Engineer: The target is a chalcone isomerase domain-containing protein from Aeromonadaceae, with this sequence: MKKFCCLLLLLVSQAWASPVSDLTLVGQGKMSWLFWDLYHARFYSEDGRYQANRFPQALSLRYQRNIDKEDLLTATVKEWQRLGVSWKPEWPEQLERLWPSVRTNDELVLRVDENGTSRFYFNWRLLGSIEDPAFAPAFLAIWLSTDSRDPALTRQLKGG

The starting design is a 63-residue minibinder: DLSSPEGKEEREALIKEYEKIYKELVKELKEMRKRGEDYTPEGFSIILYKMFYQDEIERLKKL

Backbone model:
Amino acid sequence: MKKFCCLLLLLVSQAWASPVSDLTLVGQGKMSWLFWDLYHARFYSEDGRYQANRFPQALSLRYQRNIDKEDLLTATVKEWQRLGVSWKPEWPEQLERLWPSVRTNDELVLRVDENGTSRFYFNWRLLGSIEDPAFAPAFLAIWLSTDSRDPALTRQLKGG
Amino acid sequence: DLSSPEGKEEREALIKEYEKIYKELVKELKEMRKRGEDYTPEGFSIILYKMFYQDEIERLKKL
Repeated sequence: MKKFCCLLLLLVSQAWASPVSDLTLVGQGKMSWLFWDLYHARFYSEDGRYQANRFPQALSLRYQRNIDKEDLLTATVKEWQRLGVSWKPEWPEQLERLWPSVRTNDELVLRVDENGTSRFYFNWRLLGSIEDPAFAPAFLAIWLSTDSRDPALTRQLKGG
Repeated sequence: DLSSPEGKEEREALIKEYEKIYKELVKELKEMRKRGEDYTPEGFSIILYKMFYQDEIERLKKL
């Protein structure tokens, strides 16, 4: 009884569960550019298989260097332009309000729920959401499109 | 040898020069963003140079 009560208190006092704890890893890899290691990426789905637009899904980016949030935003829009995906001007504005600057070993997670709502977590803390169901496919395309900047990473994230 | 005790004065001078370059890149990028020009190849190049000098400053400070 006493040990059971102490165990319950320890369970209540433990850190928050990760935003991907109910999902299965599909694949992972490292993004490098020139002489930089930029981040380690992990992609998750409900059953551990990649299926386009079959939610829930998550993408975890654990950064390997400091990057200012304005630079993260610039890179995101530039990749959307390069990929030719339809994106909305309000999305960079929403991301600007949600995203922090990142440091080495910081983790940013996009979780897409069953109805297509995007939720961003920073070091497992919820930053906020983007309700527009068009956002997640456009954002994930940066890593998962066949026209991605790093096709080897795309194959790894998809389980290859 | 920038890592030696004899190279300390040169190392510190280089750090100051790199910090000056870094600040100018940050300023230029800020102005480009006001005009919406950071999404261009030129804006991205400035970001890469900014990151390079930031890393070099950190490396030199650790010597």

How does it sit?

Analyst: All structures and binding effects here are computed, with no experimental measurements behind them. Binder Arg33, in the first helix, and Asp38 and Tyr39, in the following loop, lie along a target helix running through Glu70, Asp71, Thr74, Val77, Lys78 and Gln81. The binder's second helix meets it too, through Phe44, Ile47 and Lys50. Binder Leu48, Met51 and Phe52 cover the target's strand residues Trp33 and Trp36 between them, and binder Asp55 reaches target Trp36 and Arg65.

Engineer: What happens with Ile47Thr + Gln54Leu?

Analyst: Computed binding goes down sharply. Binder Ile47 rests against target Asp71 and Thr74, while Gln54, further along the second helix, only grazes Arg65 and Asn66. The mutant cannot be placed reliably. Ile47's closer contact makes a smaller, polar threonine the likelier cause, but the substitutions are not separated.

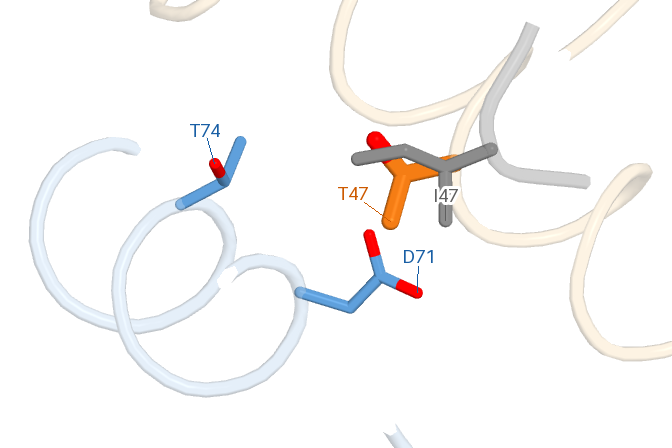
Ile47Thr beside target Asp71 and Thr74, with the old side chain gray, the new one orange and target residues blue. The close-ups each come from a single predicted structure, whose polar contacts are dashed; a bond that most other predictions lack is treated as absent in the text.

Engineer: And Met51Leu?

Analyst: It ranks lower than the parent, with an uncertain binding position. Methionine in the second helix lies against target Trp36 and Arg65. Leucine is also hydrophobic, but shorter and branched, so it may not fit the same space.

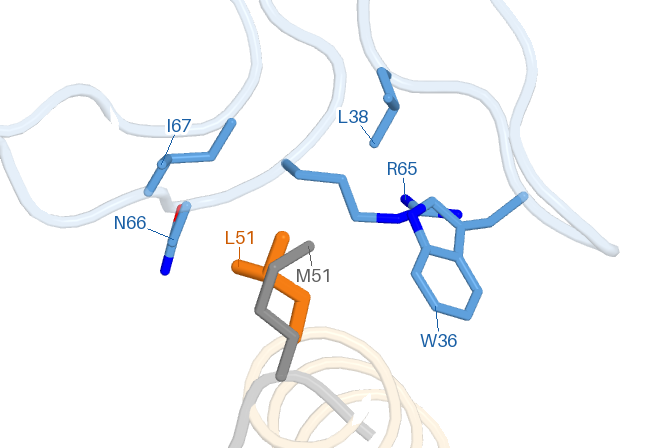
Met51Leu near target Trp36, Arg65 and Asn66.

Engineer: How does Arg33Ala fare?

Analyst: It is predicted to be harmful. Binder Arg33 lies against target Glu70, hydrogen-bonds to its backbone and to Thr74, and forms a salt bridge with Asp71. Alanine has neither the reach nor the charge for this, which probably explains why no dependable complex emerges.

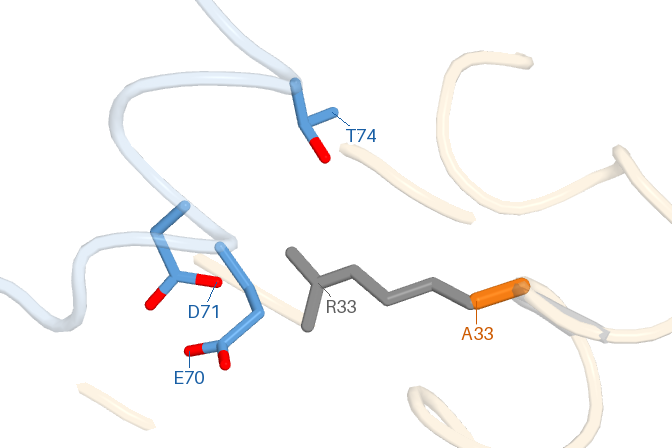
Arg33Ala, laid onto the parent's pose, with target Glu70, Asp71 and Thr74.

Engineer: What about Pro41Asp?

Analyst: Computed binding goes up by a large margin, and this mutant becomes the parent. Proline, at the start of the second helix, has no lasting contact with the target. Aspartate forms a salt bridge with target Lys78, so the gain plausibly comes from giving that positive charge a partner.

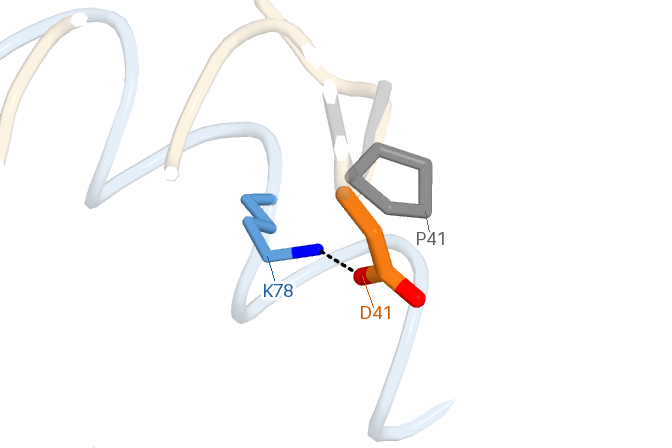
Pro41Asp with target Lys78.

Engineer: What does Tyr39Thr do?

Analyst: It is superior by the score and is carried forward. Both side chains pack from the binder's loop onto target Thr74 and Val77, so the contacts do not explain the gain. The smaller residue may simply fit more easily.

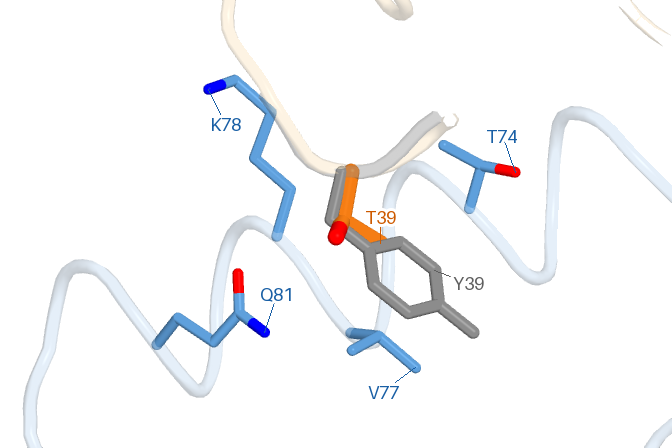
Tyr39Thr with target Thr74, Val77, Lys78 and Gln81.

Engineer: How about Phe44Glu + Leu48Phe?

Analyst: The pair ranks higher and joins the parent. Binder Phe44 packs against target Trp33, Ala75 and Lys78. Glutamate gives up Ala75, keeps the others and adds a salt bridge to Arg149. A turn along the helix, Leu48 touches target Trp33 and Trp36, whereas phenylalanine also covers Leu34 and Phe35. Elsewhere, binder Thr39 gains a hydrogen bond to Gln81, and Met51 now reaches Trp33. Charge pairing and broader aromatic packing could both help, and neither substitution can take sole credit.

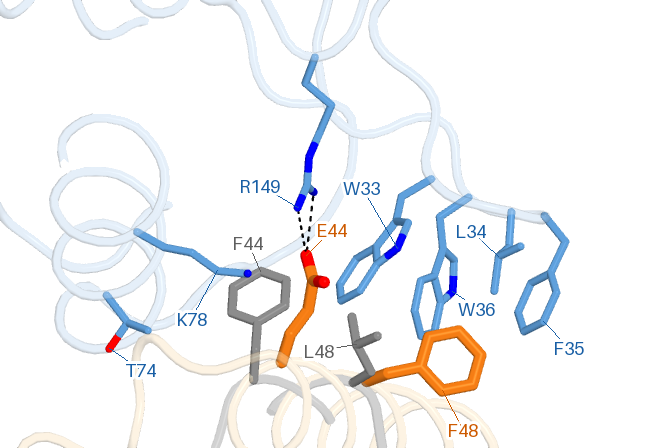
Phe44Glu + Leu48Phe with target Trp33, Leu34, Phe35, Trp36, Lys78 and Arg149.

Engineer: What is the result of Arg33Met + Glu44Asn?

Analyst: It is far inferior by the score, with no trustworthy placement. Methionine cannot reproduce the arginine's polar bonds to target Glu70, Asp71 and Thr74, and neutral asparagine cannot form the glutamate's salt bridge to Arg149. Either loss could matter.

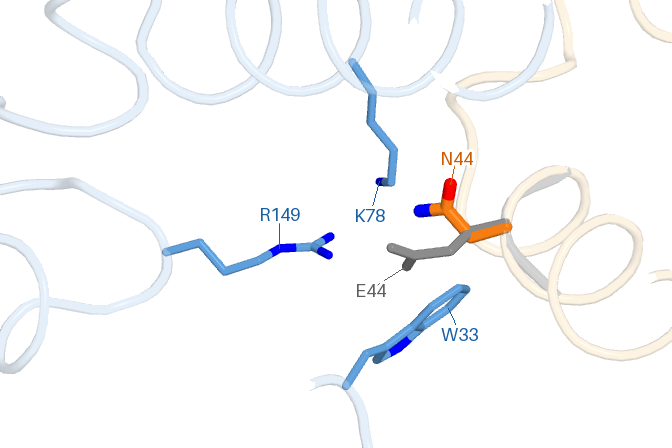
Glu44Asn, in the mutant laid onto the parent's pose, with target Trp33, Lys78 and Arg149.

Engineer: And Ile47Val + Asp55Ala?

Analyst: Computed binding goes down steeply. Valine, one carbon smaller than isoleucine, still meets target Asp71 but loses Thr74. Alanine rests on target Trp36, without the aspartate's hydrogen bond to it or its salt bridge to Arg65. Binder Glu44 picks up a salt bridge to Lys78, which evidently does not compensate.

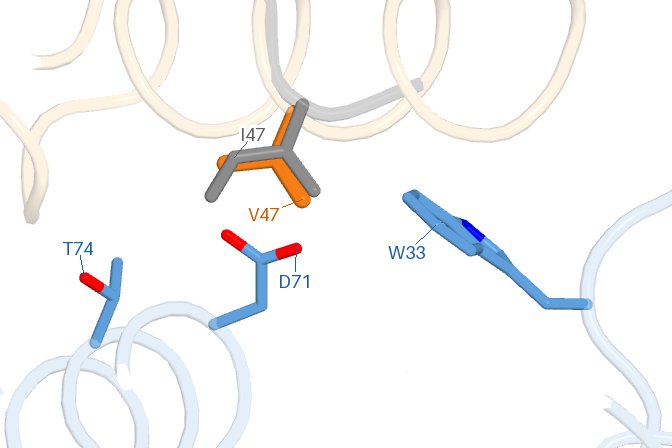
Ile47Val with target Trp33, Asp71 and Thr74.

Engineer: What does Asp55Ala do alone?

Analyst: It is predicted to be harmless, ranking about level with the parent, which stays. The aspartate's bonds to target Trp36 and Arg65 give way to a faint contact with Arg65. Binder Glu44 again pairs with Lys78, and Thr39 slips off Thr74. Those Asp55 bonds thus seem dispensable, which points to Ile47Val as the main problem in the previous mutant.

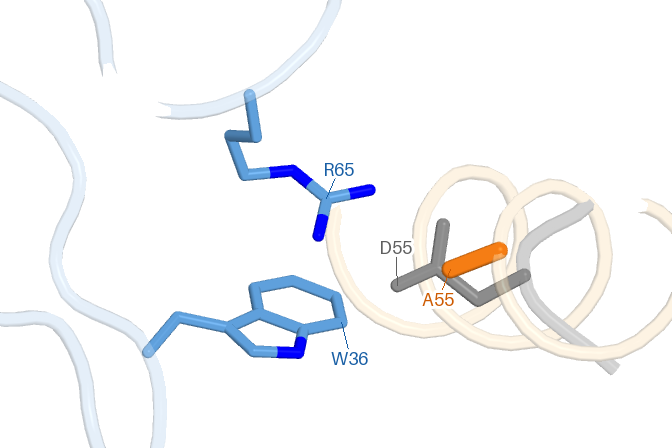
Asp55Ala with target Trp36 and Arg65.

Engineer: How does Asp38Tyr compare?

Analyst: It ranks far lower. Binder Asp38 sits in the loop, packed against target Thr74 and hydrogen-bonded to it. With tyrosine, the model finds no convincing arrangement. A bulky ring probably cannot stand in for that short polar contact.

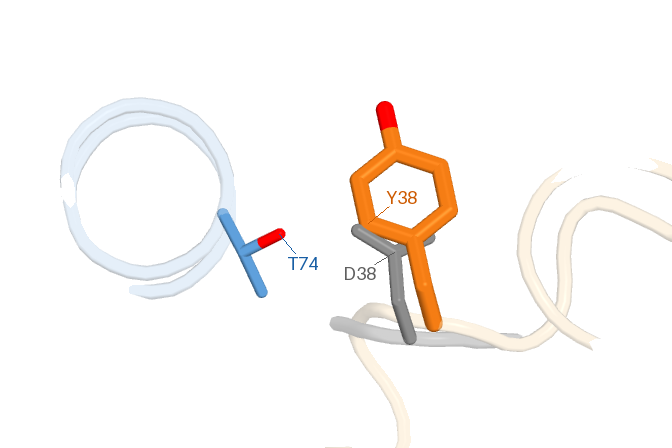
Asp38Tyr with target Thr74.

Engineer: What about Thr39Tyr + Asp55Ala?

Analyst: That mutant is inferior by the score. The restored tyrosine touches target Thr74 and Val77 but lacks threonine's contact with Lys78 and hydrogen bond to Gln81. Ala55 only skims Trp36 and Arg65, and binder Glu44 comes away from Trp33. Since Asp55Ala alone changes little, tyrosine is the likely cause, in line with the earlier preference for threonine.

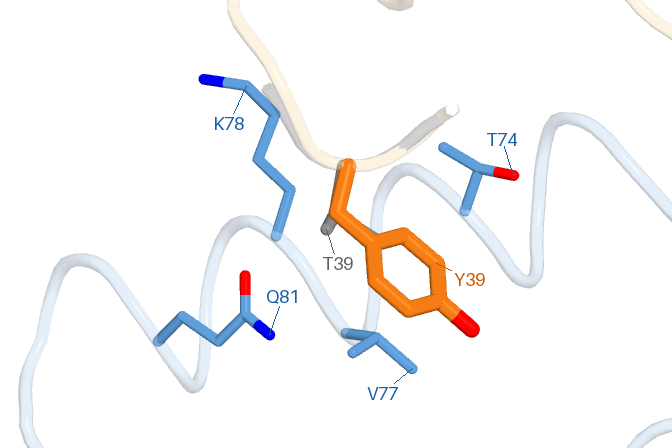
Thr39Tyr with target Thr74, Val77, Lys78 and Gln81.

Engineer: And Glu58Asp?

Analyst: Computed binding is essentially unchanged, and the parent is kept. Binder Glu58, late in the second helix, only brushes target Asn66, and the shorter aspartate makes no consistent contact. There seems little to lose at this edge.

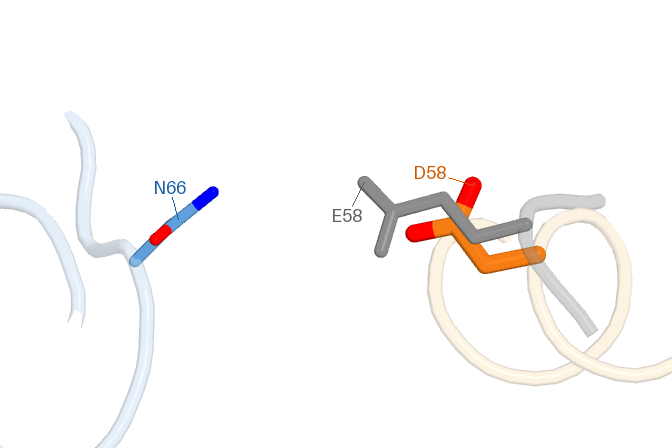
Glu58Asp with target Asn66.

Engineer: How does Asp38Leu fare?

Analyst: It is predicted to be very harmful and leaves the binder's position unresolved. Leucine is closer to aspartate in size, but its side chain cannot hydrogen-bond to target Thr74. Taken with the tyrosine result, this suggests that aspartate's compact, charged group matters, beyond simply avoiding bulk.

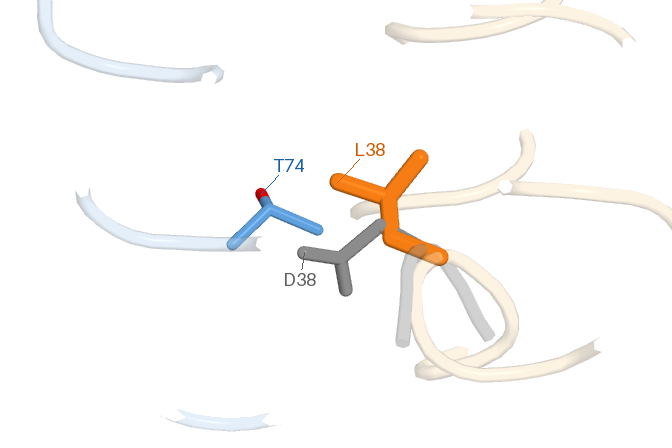
Asp38Leu with target Thr74.

Engineer: What comes of Gly43Ala + Met51Leu?

Analyst: The pair ranks far below the parent. Position 43, in the second helix, stays out of steady contact either way. Binder Met51 packs on target Trp33, Trp36 and Arg65, while leucine loses the tryptophans and only grazes Arg65 and Asn66. Binder Arg33 loses its hydrogen bond to Thr74 and Thr39 its packing there, although Glu44 gains a salt bridge to Lys78. This fits the earlier Met51Leu result, but the added methyl group at 43 may contribute.

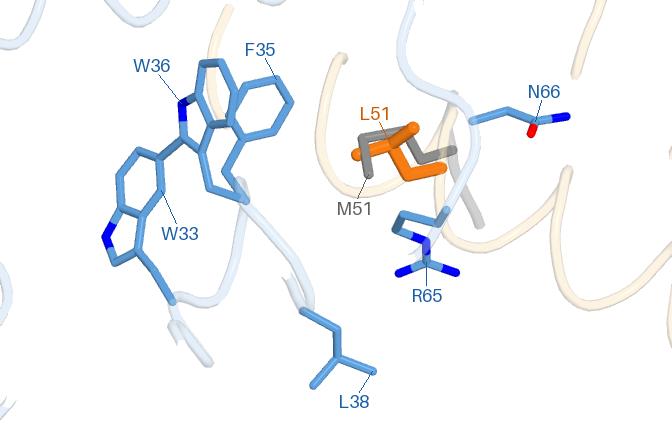
Met51Leu with target Trp33, Trp36, Arg65 and Asn66.

Engineer: What about Asp41Ile?

Analyst: Computed binding goes down. The salt bridge to target Lys78 becomes a marginal touch, binder Thr39 leaves Thr74, and Glu44 loses its bridge to Arg149. Both isoleucine and proline rank below aspartate here, supporting the idea that the negative charge is what helps.

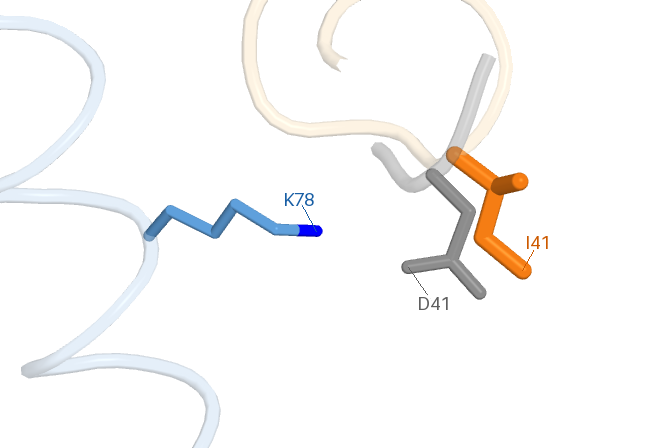
Asp41Ile with target Lys78.

Engineer: And Ile47Val + Phe48Leu?

Analyst: It is much inferior by the score. Valine again keeps target Asp71 and loses Thr74. Leucine retains Trp33 and Trp36 but not Leu34 or Phe35, and binder Phe52 also loses Phe35. Packing thins at both positions, and with Ile47Val already suspect, the share due to Phe48Leu is unclear.

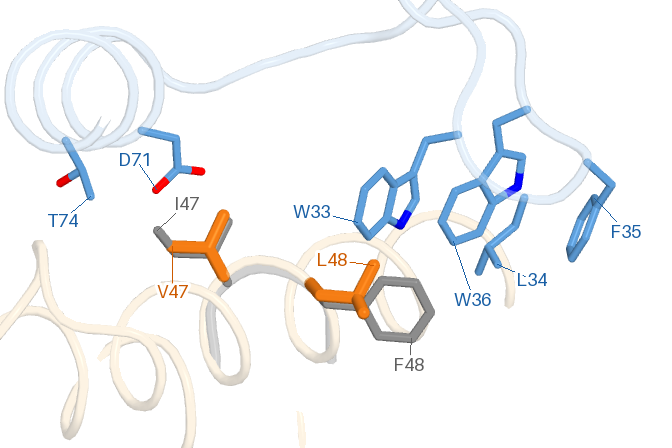
Ile47Val + Phe48Leu with target Trp33, Leu34, Phe35, Trp36, Asp71 and Thr74.

Engineer: Which design is best overall?

Analyst: The one carrying Tyr39Thr + Pro41Asp + Phe44Glu + Leu48Phe. It ranks far higher than the start and has a confidently predicted interface. Its sequence is: DLSSPEGKEEREALIKEYEKIYKELVKELKEMRKRGEDTTDEGESIIFYKMFYQDEIERLKKL

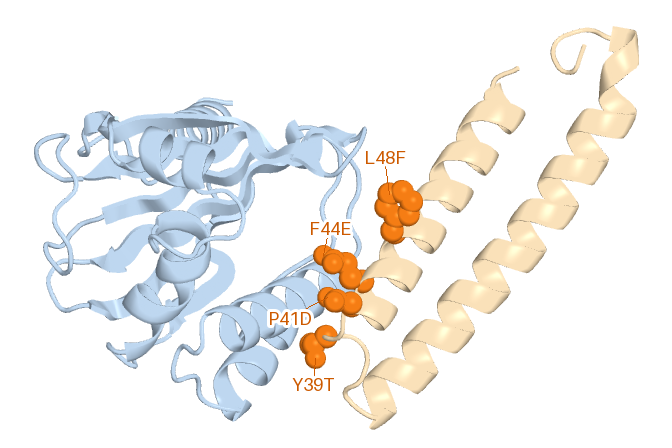
The whole final complex, with the target pale blue, the binder pale orange and side chains that differ from the start as orange spheres.

Engineer: What does this target want from a binder?

Analyst: The predictions favor hydrophobic packing flanked by matched charges. The target's patch from Trp33 to Trp36 is covered by binder Phe48, Phe52 and a long, flexible Met51. Around target Thr74, the preferred residues are Arg33 for its reach and polar bonds, Asp38 for a short hydrogen bond, and Ile47 for close packing, with a small, polar Thr39 extending toward Gln81.

Target Lys78 favors an acid at binder position 41, the clearest single gain. Binder Glu44 pairs with target Arg149, though its benefit is seen only together with Phe48. Binder Lys50 pairs with Asp68 and Asp71, but no mutant tests it.

The predictions argue against removing Arg33, shrinking Ile47, or placing leucine at 51, tyrosine or leucine at 38, tyrosine at 39, or a nonpolar residue at 41. Positions 55 and 58 tolerate the substitutions tried, so even a modelled salt bridge like Asp55's need not add to predicted binding.